Editing an antibody Fv against a bacterial DUF3010 domain-containing protein

Our target, a bacterial DUF3010 domain-containing protein, has this sequence: MPKVCGIELKGSEAILAIIDADGNGQQYINIEPRKIKIGDDESTNAVLSFYESFKSYVTNNHIEVVVVKKRKKNGSMSGGGVSFKLEALIQLNGTAEVVFVSGQGIAASHKKDNFELPEGINKYQEAAFMSACLYLRKNKGALYL

And here is the Fv we start from: VH: QVQLVQSGAEVKKPGASVKVSCKASGYTFTDYRMHWVRQAPGQGLEYMGWINPGSGRTNYAQKFQGRVTMTRDTSISTVYMEVRRLRSDDTAVYYCATALGDERVWGQGTLVTVSS VL: DIVMTQSPSSLSASVGDRVTITCRASQNIRNDLHWYQHEPGKAPKLLIYAASSLQGGVTSRFSGSGSGTDFTLTISTLQPEDFATYYCLQVYSSISTFGGGTKVDIK

The two are predicted to dock like this:
């Protein structure tokens, strides 16, 4: 059954929230790190360090699916260039499937049946957590035979 | 009315390849993984792997890595499973299957016979 | 891949008997285990999901127990329609694995 990592990309950071799902329910996994930062994104070593940190995070936590909250590429509320570099590095992780969800989809699903923040989560993880929740609400019954 | 319809039986020689099709109807094809399972004569069920028809992403059981390829054509809601370098112990009935929430749907099976 | 060792491989039983089938996983799989019933000529039927939860429409004569590495399917009072082959399936990893199967035959 899926262990899912929701991600919000913000500035030079990937904000993370893991949900462990089984046939009966789902549980937020309260572990560190709760975000992974890139240093100087024009440094090859910093880019490699972020990539390897994320790849290890996925492998060590047995994450099957990574759910990235979409961001606009154009306009006044578009995501920054560094965060799209992080998105690409996340997509290269090699083991977990990477999927995208929209903020509009999250908001619509939350309005219909609220995603309650679990004990132990930080407020800044809310978007990452809700991204994982949306994915699971839509998809959990579609993955395993 | 959910249905998985597979291609017909095949007879192959060792060393050849076989490509089995599985056409889905009655549900949103791209939303659910398609699984492949086989059963050799007198043997149990053996899990082969899955394809995500939305993305085309695949994952194969270790035994089949390097010999099996799964693909799909979303325009006709069809997945394909190919086994290369066939051996006599690849003789089996091959099934496609999907999980639709609480429901499980299986294709009718495709007998592949590998004989010299 | 996770290896599922199922036992016995076959058994003979009479209607009314209590039947117990076991599976052992090569690693901890939590409760991520399903039990399937398979009759020749029919599709496999899901009986038990998440180790112990009864699938909708399945008779309560079937029950499942266990977690971690050791799991059990029990048929409390065997009926004529229960003569089939039973499989455990781990759904813990992205690649699932069946047990070897247990054929339940008429004594």
């Amino acid at each position: 059954m899926p262990k899912v990592c929701g991600i919000e990309l913000k500035g030079s950071e990937a904000i993370l929230a893991i949900i462990d799902a089984d046939g009966n329910g789902q549980q937020y996994i309260n572990i560190e790190p709760r975000k992974i930062k890139i240093g100087d994104d024009e440094s090859t070593n910093a880019v490699l360090s972020f990539y390897e940190s994320f790849k290890s995070y996925v492998t060590n936590n047995h994450i099957e699916v990574v759910v990235v909250k979409k961001r606009k590429k154009n306009g006044s509320m578009s995501g920054g260039g560094v965060s799209f570099k992080l998105e690409a590095l996340i997509q290269l992780n090699g083991t977990a499937e990477v999927v995208f969800v929209s903020g509009q989809g999250i908001a619509a699903s939350h309005k219909k049946d609220n995603f309650e923040l679990p004990e132990g989560i930080n407020k800044y993880q809310e978007a990452a957590f809700m991204s994982a929740c949306l994915y699971l609400r839509k998809n959990k019954g579609a993955l395993y035979l | 009315q959910v249905q998985l319809v597979q291609s017909g039986a095949e007879v192959k020689k060792p060393g050849a390849s076989v490509k089995v099709s599985c056409k889905a109807s009655g549900y949103t094809f791209t939303d659910y993984r398609m699984h492949w399972v086989r059963q050799a004569p007198g043997q149990g069920l053996e899990y082969m792997g899955w394809i995500n028809p939305g993305s085309g992403r695949t994952n194969y059981a270790q035994k089949f890595q390097g010999r099996v390829t799964m693909t799909r054509d979303t325009s006709i809601s069809t997945v394909y499973m190919e086994v290369r370098r066939l051996r006599s112990d690849d003789t089996a009935v091959y099934y496609c299957a999907t999980a639709l929430g609480d429901e499980r749907v299986w294709g009718q099976g495709t007998l592949v016979t590998v004989s010299s | 891949d996770i290896v599922m060792t199922q036992s016995p491989s076959s058994l003979s039983a009479s209607v009314g008997d209590r039947v117990t089938i076991t599976c052992r996983a090569s690693q901890n799989i939590r409760n991520d285990l399903h039990w399937y019933q398979h009759e020749p000529g029919k599709a496999p039927k899901l009986l038990i999901y998440a180790a112990s939860s009864l699938q909708g429409g399945v008779t309560s004569r079937f029950s499942g127990s266990g977690s971690g590495t050791d799991f059990t399917l029990t048929i409390s009072t065997l009926q004529p329609e229960d003569f089939a082959t039973y499989y455990c399936l781990q759904v813990y990893s992205s690649i699932s694995t069946f047990g070897g199967g247990t054929k339940v035959d008429i004594k």

I mark the binder's heavy and light chains with H: and L:, leave target residues unprefixed, and number each chain sequentially. Every structure and every effect on binding here is computed, not measured.

Let's look at the site. The target's tail, G141 to L145, lies against both chains, with H:H35, H:A97, H:R104, H:W106 and L:L89 surrounding L145. Heavy CDR1 reaches E64, heavy CDR2 meets T95 and E97, and the light chain covers M1 and the stretch from D20 to N24.

1. The predicted grip of the L:D32Y variant on the target loosens. The aspartate in light CDR1 rests against M1, whereas the tyrosine variant cannot be placed reliably. Perhaps the ring is too bulky here. The starting design remains the current lead.

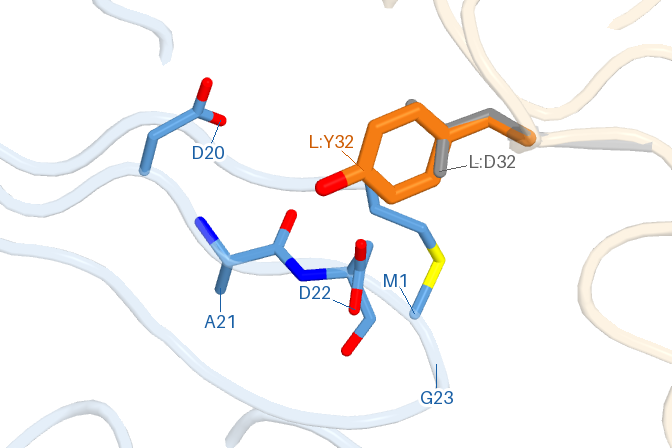
L:D32Y near M1 and D20 to G23, with the old side chain gray, the new one orange and target residues blue. Only one of the repeated predictions is pictured each time, with dashes for its possible hydrogen bonds; the text counts only contacts that most of the models share.

2. Next we evaluate L:S93R, and this binder is predicted to bind more strongly than the current lead. The serine in light CDR3 only grazes Y144. Arginine forms a salt bridge with D20 and lies against E64, while L:N31 gains a hydrogen bond to the G23 backbone. The acidic neighbors apparently outweigh the like charge of nearby K3. We keep the edit.

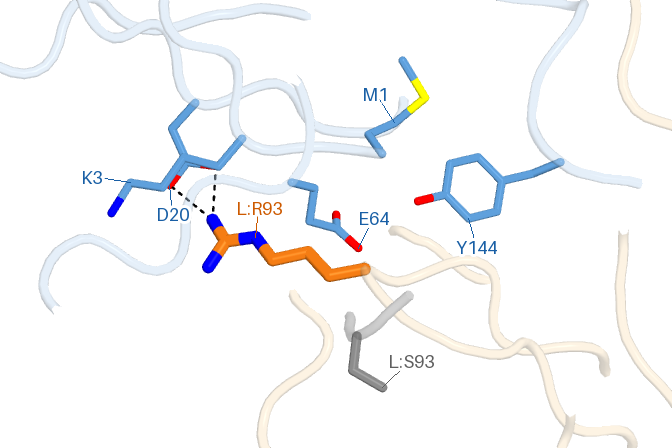
L:S93R among M1, K3, D20, E64 and Y144.

3. The way I see it, H:R33W with L:R30K and L:D32G is a large predicted loss for binding. The original CDR1 residues hold the backbone of A142 and L143, the charge of D20, and the backbone of G23, respectively. No dependable pose emerges, so I cannot single out a culprit.

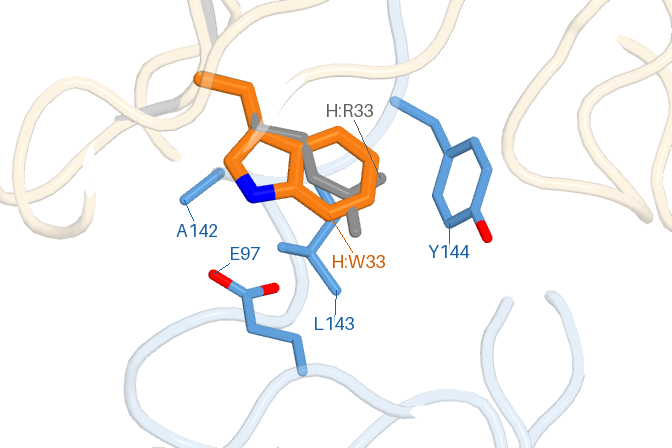
H:R33W overlaid on the earlier design's pose, near E97 and A142 to Y144.

4. With L:N31S, the modelled grip loosens. The asparagine in light CDR1 hydrogen-bonds to the G23 backbone, but serine merely brushes N24, and H:H35 loses its bond to L143. Serine may be too short to reach this loop properly.

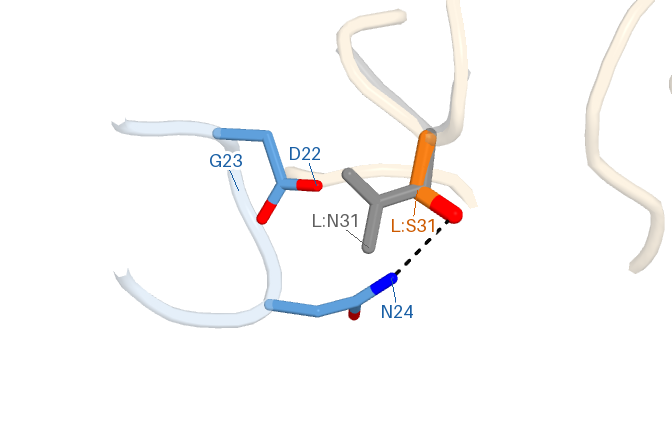
L:N31S beside D22, G23 and N24.

5. We evaluate H:L100M, L:D32Q and L:R93M together, and predicted binding is far weaker than the current lead's. H:L100 hardly meets G141, but L:D32 contacts M1, D22 and G23, and L:R93 pairs with D20. Methionine cannot make that salt bridge, which may contribute, though we have no trustworthy pose to check.

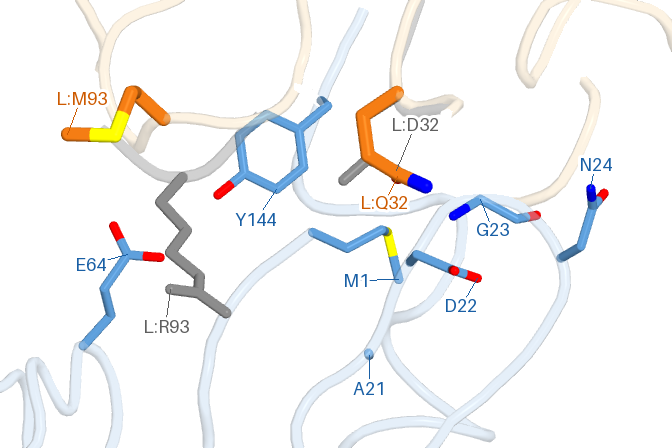
L:R93M and L:D32Q overlaid on the earlier design's pose, near M1, G23, E64 and Y144.

6. As I read the prediction, H:S55T is a non-event for binding. Either hydroxyl hydrogen-bonds to E97 from heavy CDR2, and the extra methyl seems to add nothing. Serine stays.

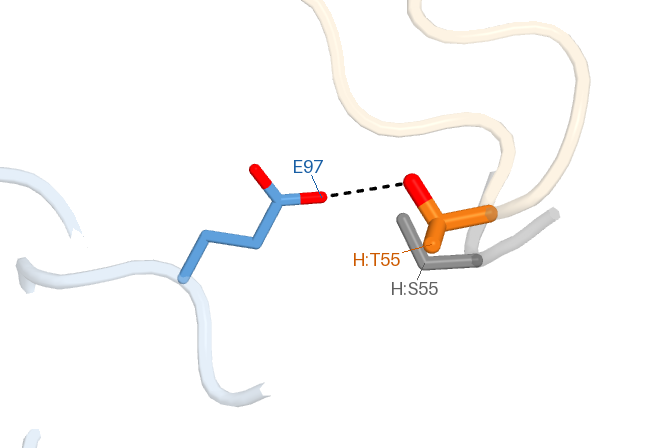
H:S55T beside E97.

7. With H:N52S, H:R57F and L:Q55A, the predicted grip tightens greatly. In heavy CDR2, H:S52 keeps the hydrogen bond to E97 with a smaller side chain. H:F57 gives up arginine's bond to the T95 backbone and lies against A96 and E97, and H:S55 also settles against E97. Light position 55 has no lasting contact either way. L:N31 loses its G23 bond, so that bond alone probably doesn't explain variant 4. I suspect a snugger heavy CDR2, but no edit is tested separately. All three enter the current lead.

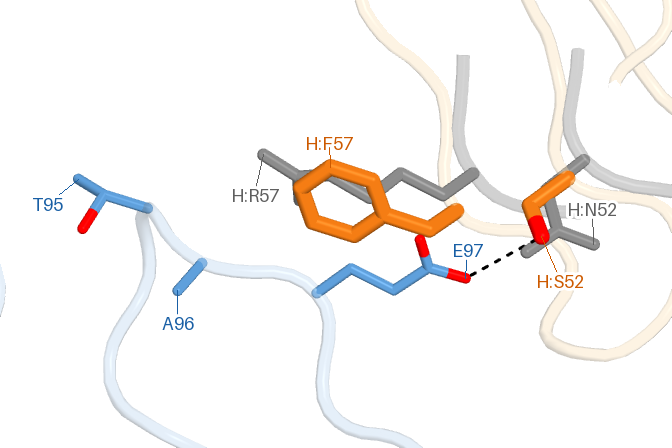
H:R57F and H:N52S with T95, A96 and E97.

8. Evaluating L:D32N, we get a binder expected to bind about as strongly as the current lead. Aspartate's M1 packing and G23 hydrogen bond fade to glancing contacts, while L:R30 gains a salt bridge with D22, possibly compensating. We stay with aspartate.

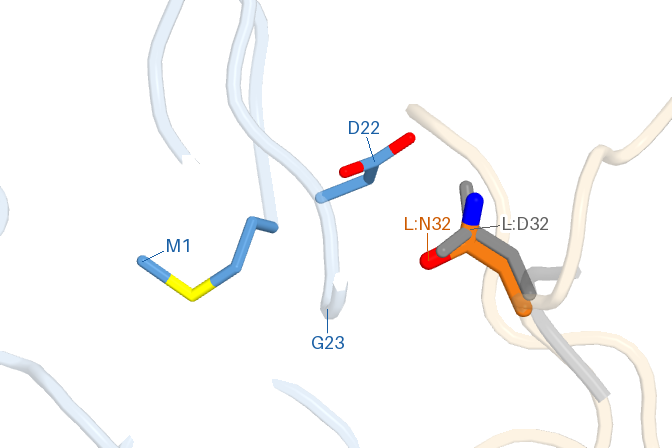
L:D32N beside M1, D22 and G23.

9. To my eye, H:R33Y with H:A99L and H:R104H is a computed loss for binding. Tyrosine hydrogen-bonds to E97 and Y135 in place of arginine's bonds to the A142 and L143 backbone. In heavy CDR3, leucine meets A142 where alanine only skims the tail, and histidine keeps the L145 contact. Nearby, H:Y32, H:H35 and H:A97 lose contacts with the tail as others gain them. The rearranged hold apparently suits it less well.

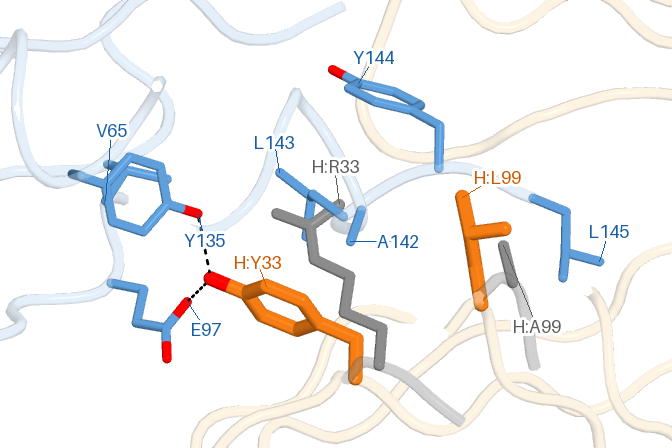
H:R33Y and H:A99L with E97, Y135 and A142 to L145.

10. The modelled grip of the L:D32V variant neither tightens nor loosens. Valine loses the G23 hydrogen bond but rests on M1 and D22, and L:R30 again pairs with D22. A negative charge seems optional here, though the current lead retains it.

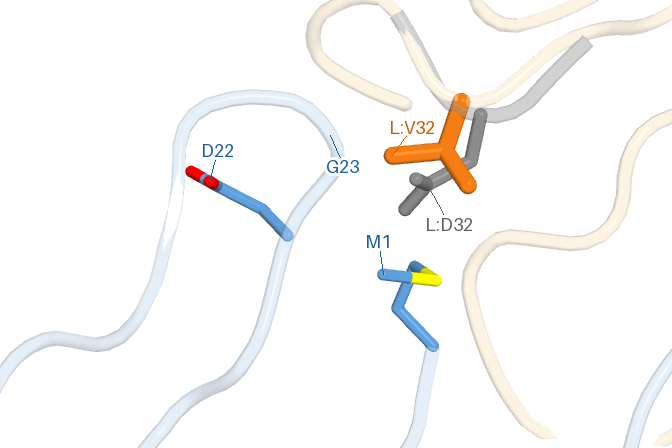
L:D32V beside M1, D22 and G23.

11. We evaluate H:G101D, and predicted binding roughly matches the current lead's. The glycine in heavy CDR3 bonds backbone to backbone with G141, while aspartate only brushes K138, G141 and A142. The bonds from H:R33 to A142 and H:H35 to L143 also go, perhaps offset by a new one from H:R104 to the Y144 backbone. Glycine stays.

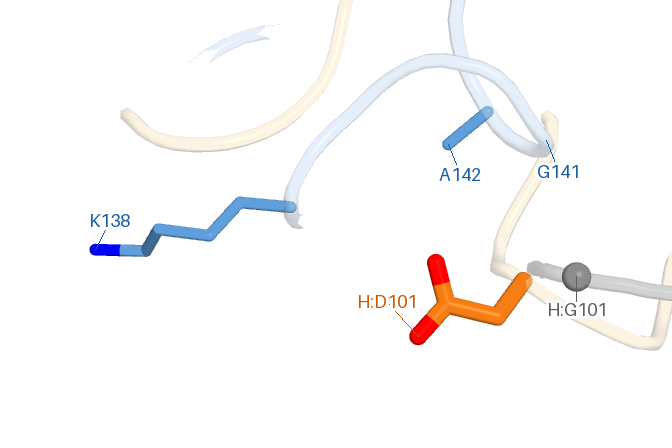
H:G101D near K138, G141 and A142.

12. The way I see it, H:S55G with H:A97V and H:L100F is a predicted loss for binding. Valine still meets L145, although H:W106 no longer does, and phenylalanine stays as marginal at G141 as leucine. Glycine has no hydroxyl for E97, and H:S52 loses its bond there too. These losses may outweigh a new salt bridge from H:R33 to E97.

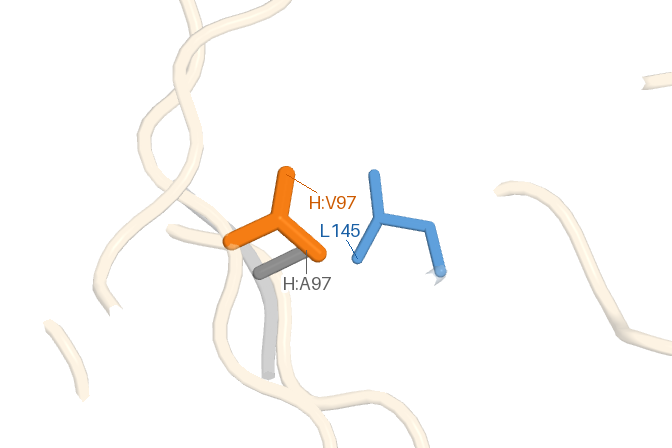
H:A97V beside L145.

13. With H:S52N, L:R93Y and L:S96L, the computed grip loosens. Asparagine still bonds to E97, and leucine in light CDR3 adds packing against Y144 and L145. But tyrosine surrenders arginine's salt bridges, here with both D20 and E64, and scarcely reaches Y144. H:R33 and L:Y36 also lose bonds to the tail's backbone. The added packing seemingly cannot cover those polar losses.

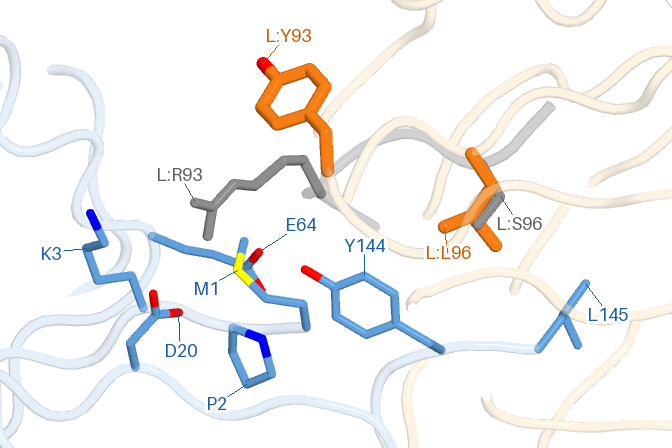
L:R93Y and L:S96L with K3, D20, E64, Y144 and L145.

14. We evaluate H:R33I, L:H34Y and L:R93S, and this binder is predicted to bind far more weakly than the current lead. It removes the arginines holding the L143 backbone and the acids D20 and E64, and enlarges a light CDR1 residue bordering L145. Any of these could matter, and without a reliable pose the contacts cannot tell us which.

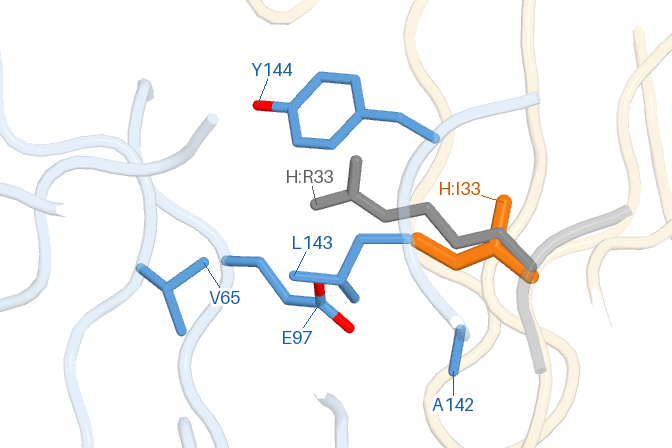
H:R33I overlaid on the earlier design's pose, near V65, E97 and A142 to Y144.

15. As I see it, L:S94I is a predicted gain for binding. This light CDR3 position trades a backbone hydrogen bond with E64 for one with Y144, and isoleucine now leans on E64. H:R33 regains its salt bridge with E64 and L:R93 meets K3, though L:Y36 loses its packing against L145. The branched side chain plausibly fills space and steadies its neighbors. We keep it.

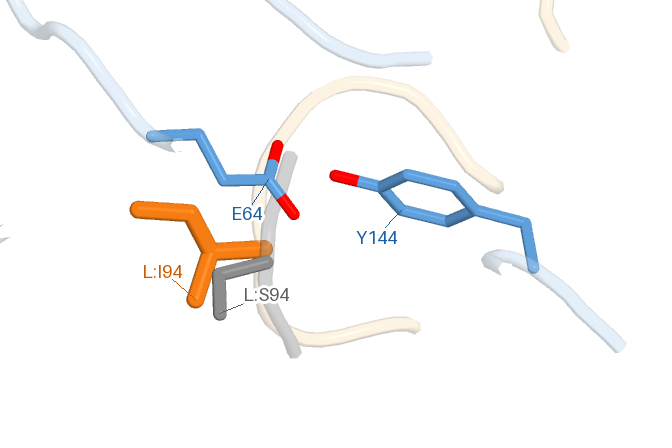
L:S94I with E64 and Y144.

The best design overall carries H:N52S, H:R57F, L:Q55A, L:S93R and L:S94I. Its interface is modelled with confidence, and its predicted binding is far better than the start's. Here it is: VH: QVQLVQSGAEVKKPGASVKVSCKASGYTFTDYRMHWVRQAPGQGLEYMGWISPGSGFTNYAQKFQGRVTMTRDTSISTVYMEVRRLRSDDTAVYYCATALGDERVWGQGTLVTVSS VL: DIVMTQSPSSLSASVGDRVTITCRASQNIRNDLHWYQHEPGKAPKLLIYAASSLAGGVTSRFSGSGSGTDFTLTISTLQPEDFATYYCLQVYRIISTFGGGTKVDIK

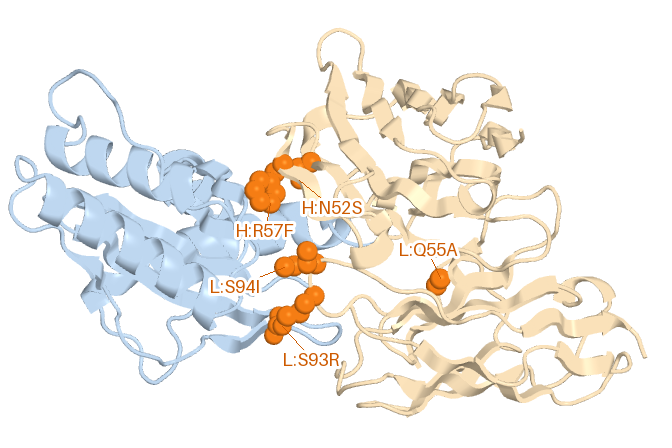
The final complex, with the target pale blue, the binder pale orange and side chains that differ from the start as orange spheres.

So what does this target want? In light CDR3, the predictions favor arginine at L:93 facing D20 and isoleucine at L:94 against E64, each supported by a single edit. In heavy CDR2, they favor small hydroxyl side chains at H:52 and H:55 for E97 and an aromatic ring at H:57, although the evidence for H:52 and H:57 comes from grouped edits. The best design also preserves the pocket around L145 and the pairing of L:R30 with D20.

The predictions tolerate asparagine or valine at L:32 and aspartate at H:101. They argue against tyrosine at L:32 and against shortening L:N31 to serine. They also favor keeping H:R33 on the tail's backbone, since every variant replacing it fares worse, though always in the company of other edits.